# Substitutions in an antibody Fv against a Corynebacterium sodium:proton antiporter

Target, the antiporter or possibly one domain of it: MNALLYVPWLIKEIVVSAVSLAASALKPRTGFDPVVVNYPLRVRGQWQIFWFSTSITVTPGTLSLGLREPERPGDPTILLVQAVHGSDPRQVIEDLADMEGRLAPSVRDQELLLADDYFRRVS

Starting Fv, heavy (HC) and light (LC) chains each numbered sequentially: VH: EVQLVESGGGLVQPGGSLRLSCVASGLSIRHYALSWVRQAPGKGLEWVSAILGKGKKTYYSDSVKGRFTISRDSSMNTLYLQMDSLRVEDTAVYFCARTFGLIMKSNGPRFSDFDYWGQGTLVTVSS VL: QSVVTQPPSVSAAPGQKVTISCSGGSFLDGDDYVSWYQQLPGTAPKLLIYDNSIRPSGIPDRFSGSKSGTSATLDITGLQTGDEADYYCGTWDDIDATWVFGGGTKLTVL

Computed backbone of the complex, before any changes:
Amino acid sequence: MNALLYVPWLIKEIVVSAVSLAASALKPRTGFDPVVVNYPLRVRGQWQIFWFSTSITVTPGTLSLGLREPERPGDPTILLVQAVHGSDPRQVIEDLADMEGRLAPSVRDQELLLADDYFRRVS
Amino acid sequence: EVQLVESGGGLVQPGGSLRLSCVASGLSIRHYALSWVRQAPGKGLEWVSAILGKGKKTYYSDSVKGRFTISRDSSMNTLYLQMDSLRVEDTAVYFCARTFGLIMKSNGPRFSDFDYWGQGTLVTVSS
Amino acid sequence: QSVVTQPPSVSAAPGQKVTISCSGGSFLDGDDYVSWYQQLPGTAPKLLIYDNSIRPSGIPDRFSGSKSGTSATLDITGLQTGDEADYYCGTWDDIDATWVFGGGTKLTVL
């Protein structure tokens, strides 16, 4: 049921993101400010993580870099995500949280457990 | 687009009660914290209360603790502030505001800052 | 009780730079995060800067923030008449578990 809603939405996001990225490349000054976010996963299943990570990577402008296991019990698994338009790291986190919640509606009500170092600039 | 619209303000006598509402649109309210922030006429901003997620945790400033109750409806798109035992000092414009959420520090959680604000609703407590 | 201090007013001519300070004494330190808000007359506050120095999407780069020790600053360059507003800093107080705003600074563009 959620796949029937998620896949069309994802295709739309891929198209929107591709247009946005192409538009940025045409500007006299690039708007690129790449960031890596340490995204605290709310999904726990390997299948959900696979689909979420794949969705991120097929979306132009974002790339899943890998997983970081929790240091302590109860800490979330961290998905490392690079975004090319990262001048506002919170917006990147919000977009990822929206995607995760569309993929797995059961986690939409869970809070994101961000650490203070939830992002770093690339360069 | 995120929008927050407050309502329920008005004139009330000291000791009276009011219930404020804030209707959120354009966001998934389920994973964000919502707050009430007030501003007395001609004064600065004062944080009043916050609620997390489905309402598992609520926070109150000392000035309103025991008198005000923050809540969300079951659909989680409407925030409420029940104000009881109102005082003249509670006269203010009350803003609904969204925070990005809790950020975990080594010494405990902190609320992040207020990235979206409603237009405010005026509460006047006067004889 | 935590007190966050801002100058009550600042002024400068169009095109100039202004700096607004925010200091909290004992509770602002190297681990604290400061945010800045603009409140135009008769309107709700608007977030200008978060996490000391990051501009949300849509905020012009004329606005910049920084923090050193127990003091934070908001710099506004290229002043415009539309920048006349009240400016607030805010931070979370870990000790009292409460959000604290500064008293506000009125910016006048002459």
């Amino acid at each position: 049921m959620n796949a029937l809603l998620y896949v069309p939405w994802l295709i739309k996001e891929i198209v929107v993101s591709a247009v946005s990225l192409a538009a940025s490349a045409l500007k006299p000054r690039t708007g690129f400010d790449p960031v890596v976010v340490n995204y605290p996963l709310r999904v726990r299943g390997q299948w959900q993580i696979f689909w979420f990570s794949t969705s991120i990577t097929v979306t132009p402008g974002t790339l899943s870099l890998g997983l970081r296991e929790p240091e302590r019990p109860g800490d979330p698994t961290i998905l490392l995500v690079q975004a090319v338009h990262g001048s506002d790291p919170r917006q990147v986190i919000e977009d990822l949280a929206d995607m995760e919640g569309r993929l797995a509606p059961s986690v939409r009500d869970q809070e994101l457990l961000l650490a203070d170092d939830y992002f770093r600039r690339v360069s | 687009e995120v929008q927050l619209v407050e309502s329920g303000g008005g004139l009330v006598q000291p000791g009276g009660s009011l219930r404020l509402s804030c209707v959120a649109s354009g966001l998934s309210i389920r994973h964000y914290a919502l707050s009430w922030v007030r501003q007395a006429p001609g004064k600065g901003l004062e944080w009043v209360s916050a609620i997390l997620g489905k309402g598992k945790k609520t926070y109150y400033s000392d000035s309103v603790k025991g008198r005000f109750t923050i809540s969300r409806d079951s659909s989680m798109n409407t925030l409420y502030l029940q104000m009881d035992s109102l005082r003249v000092e509670d006269t203010a414009v009350y803003f609904c505001a969204r925070t990005f959420g809790l950020i975990m520090k080594s010494n405990g959680p902190r609320f992040s800052d207020f990235d979206y604000w409603g237009q405010g609703t005026l509460v006047t407590v006067s004889s | 009780q935590s007190v966050v201090t801002q100058p009550p007013s600042v002024s400068a001519a169009p095109g100039q730079k202004v700096t607004i300070s925010c200091s909290g004494g004992s509770f602002l330190d190297g681990d604290d995060y400061v945010s800045w808000y603009q409140q135009l007359p008769g309107t709700a506050p608007k977030l200008l800067i978060y996490d000391n120095s990051i501009r949300p999407s849509g905020i012009p780069d004329r606005f910049s923030g920084s923090k050193s020790g127990t003091s934070a600053t908001l710099d506004i360059t290229g002043l415009q008449t539309g920048d006349e507003a009240d400016y607030y800093c805010g931070t979370w107080d870990d000790i009292d578990a409460t959000w604290v705003f500064g008293g506000g600074t009125k910016l006048t563009v002459l």

All structures and binding outcomes here are computed, and none has been tested experimentally.

## HC L102H, HC I103L and LC P56T

The first variant combines HC L102H, HC I103L and LC P56T, and its predicted hold is much looser. HC H102 gains a hydrogen bond to target D116, while HC 103 moves from D116 to target L113 and takes over the backbone bond from HC M104 to target L114. LC 56 stays marginal. HC F100 loses its packing against target I93 and E94, which may outweigh the new bond.

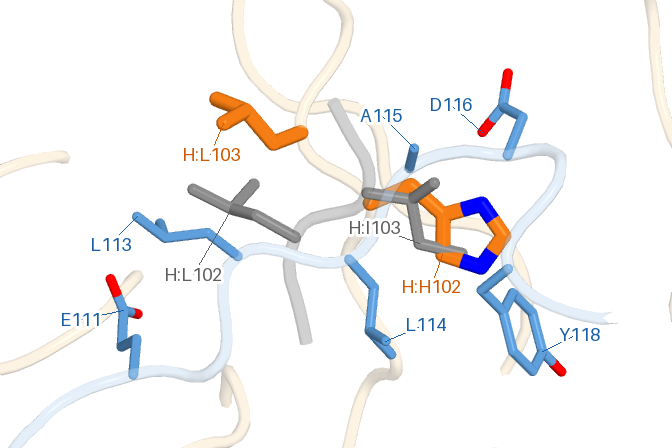
HC I103L and L102H near target L113, L114 and D116, with old side chains gray, new ones orange and the target blue. These views use one predicted model apiece and draw its polar contacts as dashes; the discussion ignores those that don't recur across predictions.

## HC R30K, L52K and I103V

With HC R30K, L52K and I103V, the predicted hold is essentially unchanged. HC 30 gives up its salt bridge to target D109 as HC K52 forms one with target E111, plausibly an even exchange. The smaller HC V103 still rests against target D116 and adds A115.

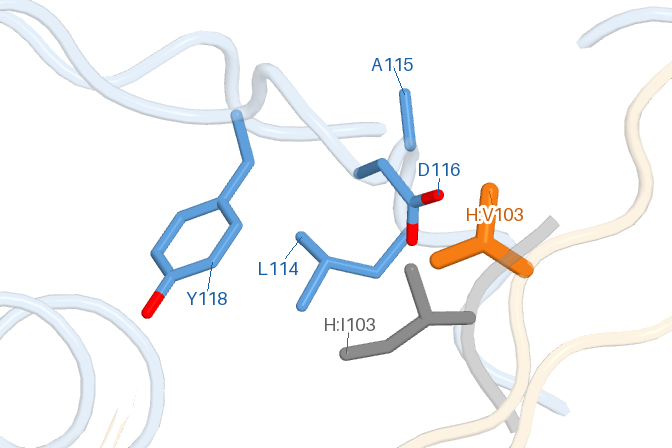
HC I103V beside target A115 and D116.

## HC D115N and LC Y50H

Applied to the working design, HC D115N with LC Y50H is predicted to be binding-neutral. HC N115 replaces a like-charge approach to target E94 with a hydrogen bond. LC H50 still contacts target R90 but lacks the tyrosine's bond and packing to target D88. Relief at one site may offset loss at the other.

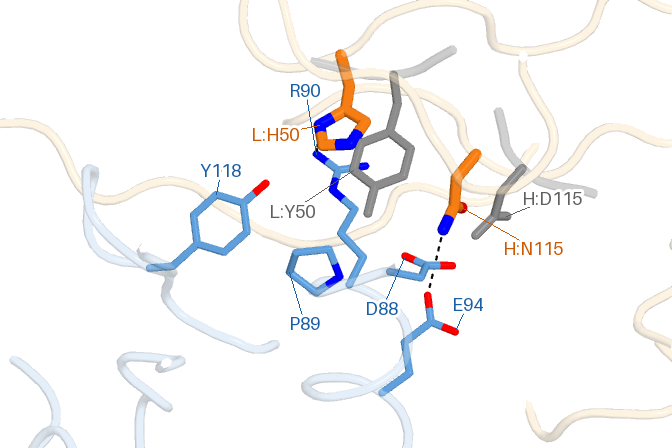
LC Y50H and HC D115N with target D88, R90 and E94.

## HC Y32H and I103T

The substitutions here are HC Y32H and I103T, and the modelled hold is looser. HC H32 hydrogen-bonds to target E94, and HC T103 trades packing on target D116 for bonds to it and the L114 backbone. However, HC M104 loses its backbone pairing with both residues, which the new side-chain bonds may not repay.

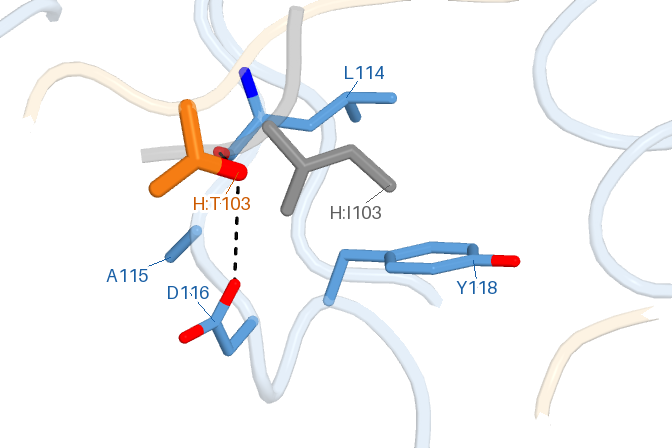
HC I103T beside target L114 and D116.

## HC H31T, HC G101I and LC Y33K

With HC H31T, HC G101I and LC Y33K, the predicted hold tightens, and this variant becomes the working design. HC H31 only grazed the target, whereas T31 bonds to the backbone of target R108 and L112. HC G101 had no stable contact, whereas I101 packs against target E111 and L113 and pairs with the L114 backbone. LC 33 loses its packing on target D116.

Both new HC residues are β-branched, which suits extended backbone and may help them lie along this target loop. Their separate contributions are untested.

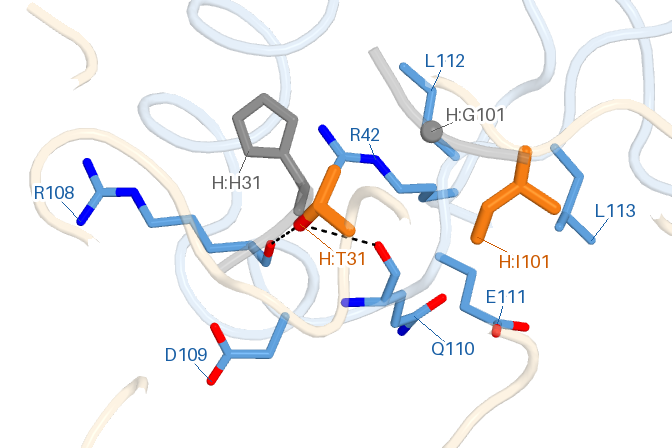
HC H31T and G101I along target R108 to L113.

## HC S112R, HC Y116N and LC P56A

Applied to the new working design, HC S112R, HC Y116N and LC P56A strongly disfavor predicted binding. HC R112 gains a salt bridge to target D116 but brings positive charge close to target R90, which the serine only brushed. HC 116 loses a faint contact with target E94, and LC 56 remains peripheral. The pose shifts and HC T31 loses both backbone anchors, possibly because of the repulsion.

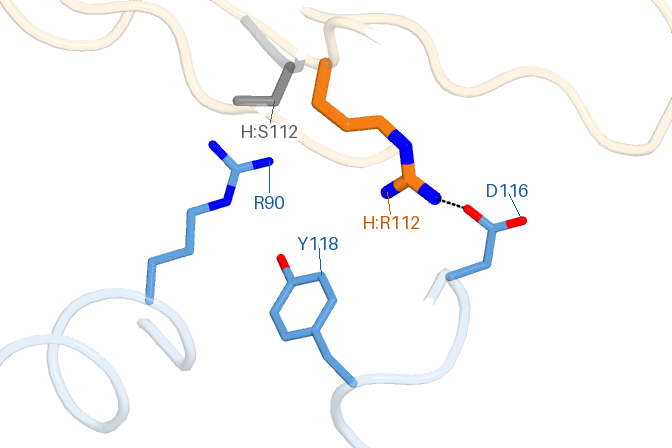
HC S112R with target R90, D116 and Y118.

## HC S112Y, LC Y50D and LC D51F

This variant carries HC S112Y, LC Y50D and LC D51F, and the predicted hold is far looser. No reliable pose emerges, so new contacts cannot be assigned. The substitutions remove the ring that lay against target D88 and R90, along with the carboxylate that bound target R90 and Y118. Disruption of this patch is a likely cause.

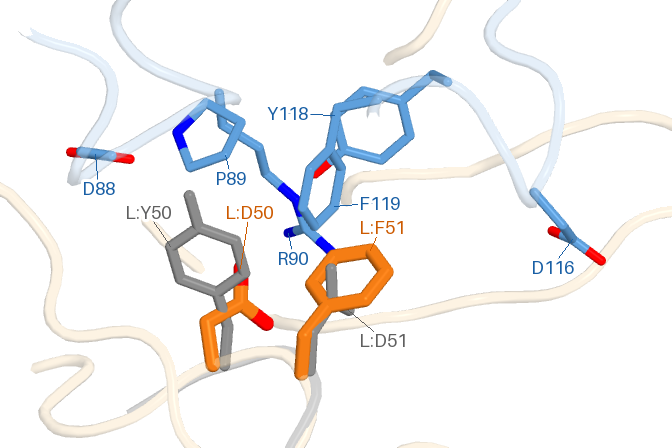
LC Y50D and D51F, laid onto the earlier design's pose, near target D88, R90 and Y118.

## LC Y50L and S57T

With LC Y50L and S57T, the modelled hold loosens greatly. LC T57 preserves the serine's bonds to target D88. LC L50 merely skims target R90, losing the tyrosine's packing and its bonds to D88 and the R90 backbone. That points to LC 50 as the likelier cause, since leucine has neither a flat ring nor a hydroxyl.

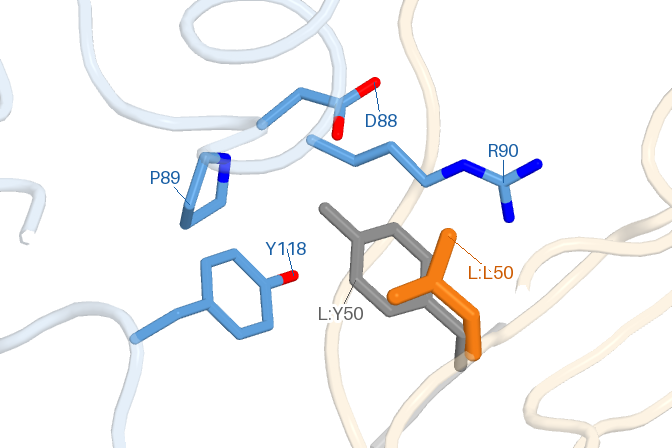
LC Y50L beside target D88 and R90.

## HC R98A and Y116R

In the working design, HC R98A with Y116R is binding-neutral by prediction. The salt bridge to target E94 passes from HC 98 to HC 116, which previously made only slight contact. Although the pose shifts, this suggests that E94 can accept a positive partner from either position.

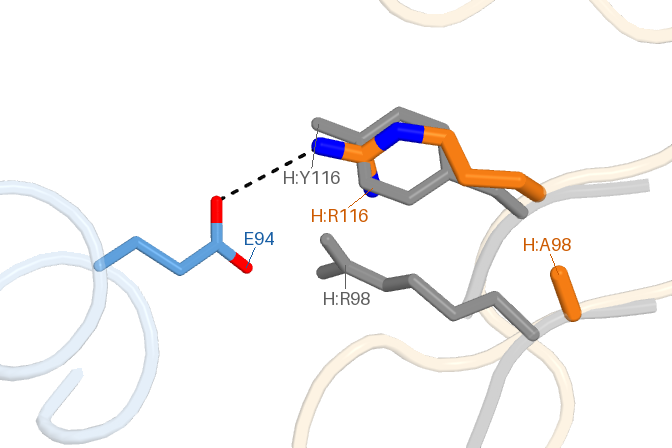
HC Y116R and R98A with target E94.

## HC T31V, HC I101L and LC Y50T

The changes are HC T31V, HC I101L and LC Y50T, and the computed hold is much looser. HC V31 lacks the threonine hydroxyl and packs on target L112 without either backbone bond. HC L101 loses the isoleucine's packing and its pairing with target L114. LC T50 contacts target R90 but not D88. All three sites lose contacts, so none can be singled out.

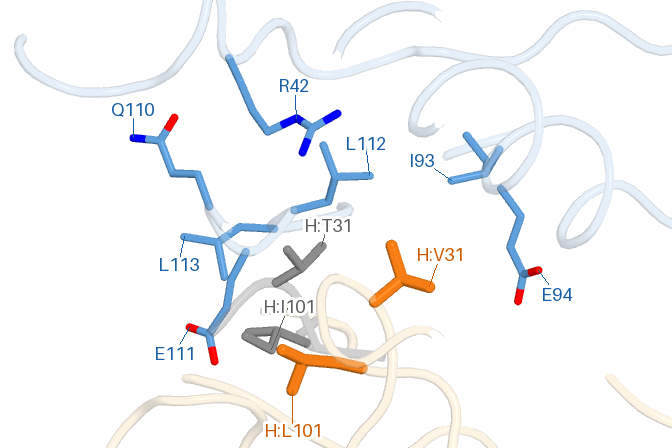
HC I101L and T31V near target E111, L112 and L113.

## HC T31S, S112N and D113K

With HC T31S, S112N and D113K, the predicted hold loosens sharply, and no dependable pose remains. HC D113 formed a salt bridge with target R90, so a lysine there would be expected to repel it. The effects of trimming the HC 31 anchor and enlarging HC 112 cannot be separated from this charge reversal.

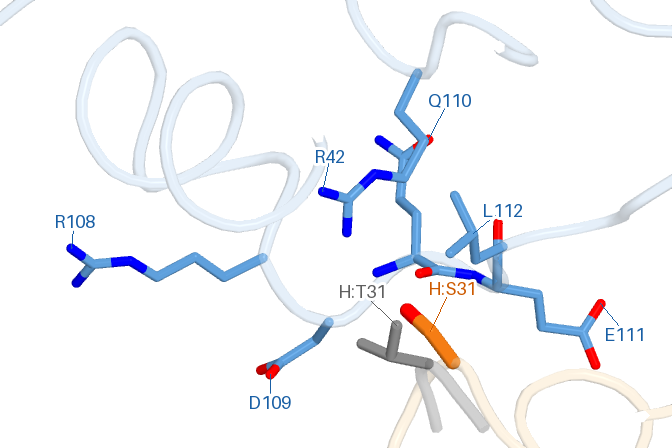
HC T31S, laid onto the earlier design's pose, near target R108 and L112.

## HC S28P, HC L52I and LC Y50K

Introduced into the working design, HC S28P, HC L52I and LC Y50K heavily disfavor modelled binding. HC P28 loses the serine's hydrogen bond to target D109, and HC 52 loses a light touch on target E111. LC K50 forms a salt bridge with target D88 but sits near the positive R90, so it probably suits only half of this patch. The pose shifts, and HC T31 loses its backbone bonds.

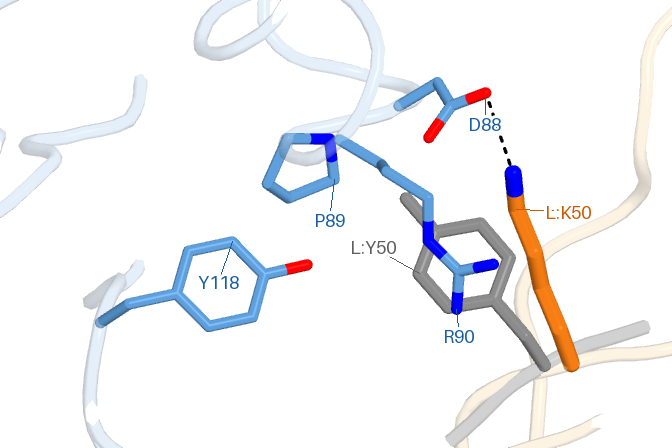
LC Y50K with target D88 and R90.

## HC L102I and P109L

The substitutions are HC L102I and P109L, and the predicted hold is tighter, making this the working design. HC 102 moves its packing from target L114 to D116, while HC 109, previously without stable contact, just reaches target L113. HC M104 and N107 now engage target R72. Added β-branching or the loss of proline may let this HC loop settle differently, but neither is tested alone.

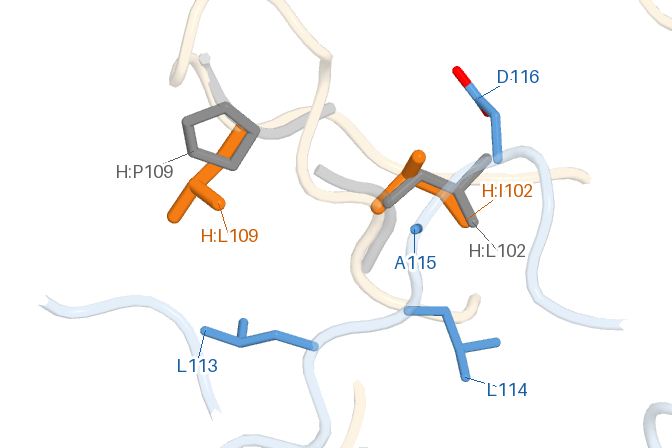
HC L102I and P109L beside target L113 to D116.

## HC R30N and I103Q

With HC R30N and I103Q, the predicted hold stays about the same. HC N30 packs on target D109, as the arginine does in the working design. HC Q103 exchanges packing on target L113 for a hydrogen bond to target D75 and keeps the backbone pairing with L114, which may matter more than the side chain.

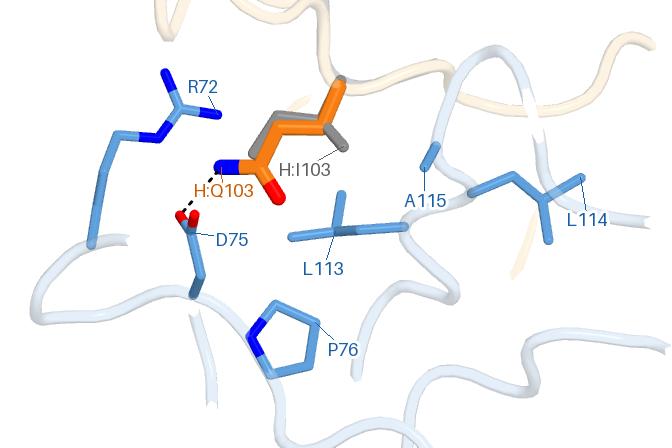
HC I103Q with target D75, L113 and L114.

## HC I103Q, K105P and N107G

Applied to the working design, HC I103Q, K105P and N107G are neutral for predicted binding. HC Q103 reaches target D75 while retaining L113 and L114. HC P105 keeps the lysine's backbone bond to target R72, but HC G107 loses most of its contact there and HC M104 loses its bond. These losses may be minor or offset by the D75 bond.

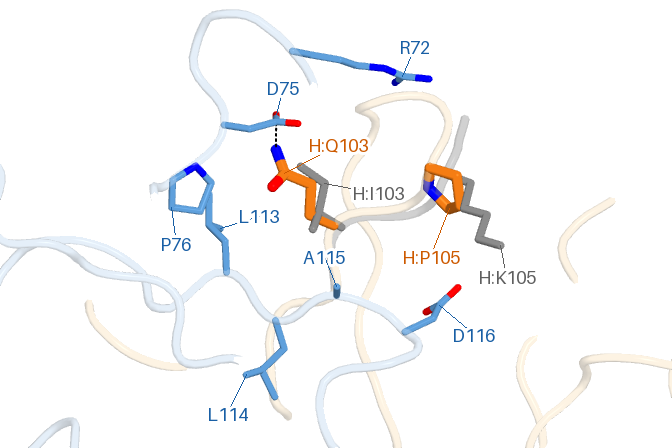
HC I103Q and K105P with target R72, D75 and L113.

## HC I103Q and M104L

This variant pairs HC I103Q with M104L, and the modelled hold is neither tighter nor looser. HC Q103 again adds a bond to target D75 without evident benefit. HC L104 binds target R72 through its backbone, as methionine does, which may explain why the exchange is tolerated.

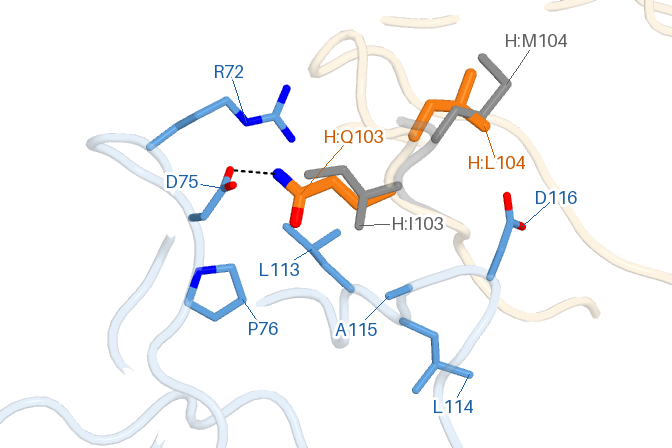
HC I103Q and M104L with target R72, D75 and L114.

## Final design

The best design carries HC H31T, G101I, L102I and P109L, together with LC Y33K. Its interface is confidently modelled, and it is predicted to bind far better than the starting Fv.

Final sequence: VH: EVQLVESGGGLVQPGGSLRLSCVASGLSIRTYALSWVRQAPGKGLEWVSAILGKGKKTYYSDSVKGRFTISRDSSMNTLYLQMDSLRVEDTAVYFCARTFIIIMKSNGLRFSDFDYWGQGTLVTVSS VL: QSVVTQPPSVSAAPGQKVTISCSGGSFLDGDDKVSWYQQLPGTAPKLLIYDNSIRPSGIPDRFSGSKSGTSATLDITGLQTGDEADYYCGTWDDIDATWVFGGGTKLTVL

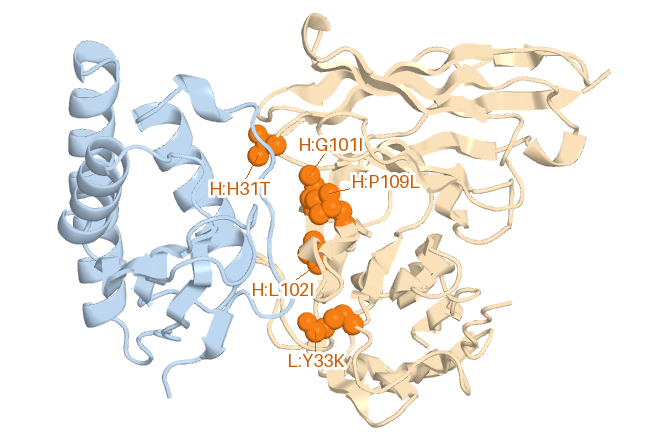
The final complex, with the target pale blue, the binder pale orange and side chains that differ from the start as orange spheres.

## What the target favors

Along target R108 to D116, the predictions favor backbone pairing supported by packing. Threonine at HC 31 and isoleucine at HC 101 provide this, with isoleucine at HC 102 against D116 and HC F100 across target R90, E94 and L114. HC 30 and the loop positions HC 103 to 105 appear more permissive.

Around target D88 and R90, the predictions favor tyrosine at LC 50, a hydroxyl at LC 57, and acidic residues at LC 51 and HC 113. Only histidine, another ring, replaces LC Y50 without a predicted loss, although every replacement comes with other substitutions. Target E94 is served by an arginine at HC 98 or HC 116.

The predictions argue against placing positive charge near target R90, removing the LC 50 ring, or giving up the backbone pairing with target L112 to D116 in exchange for extra side-chain hydrogen bonds.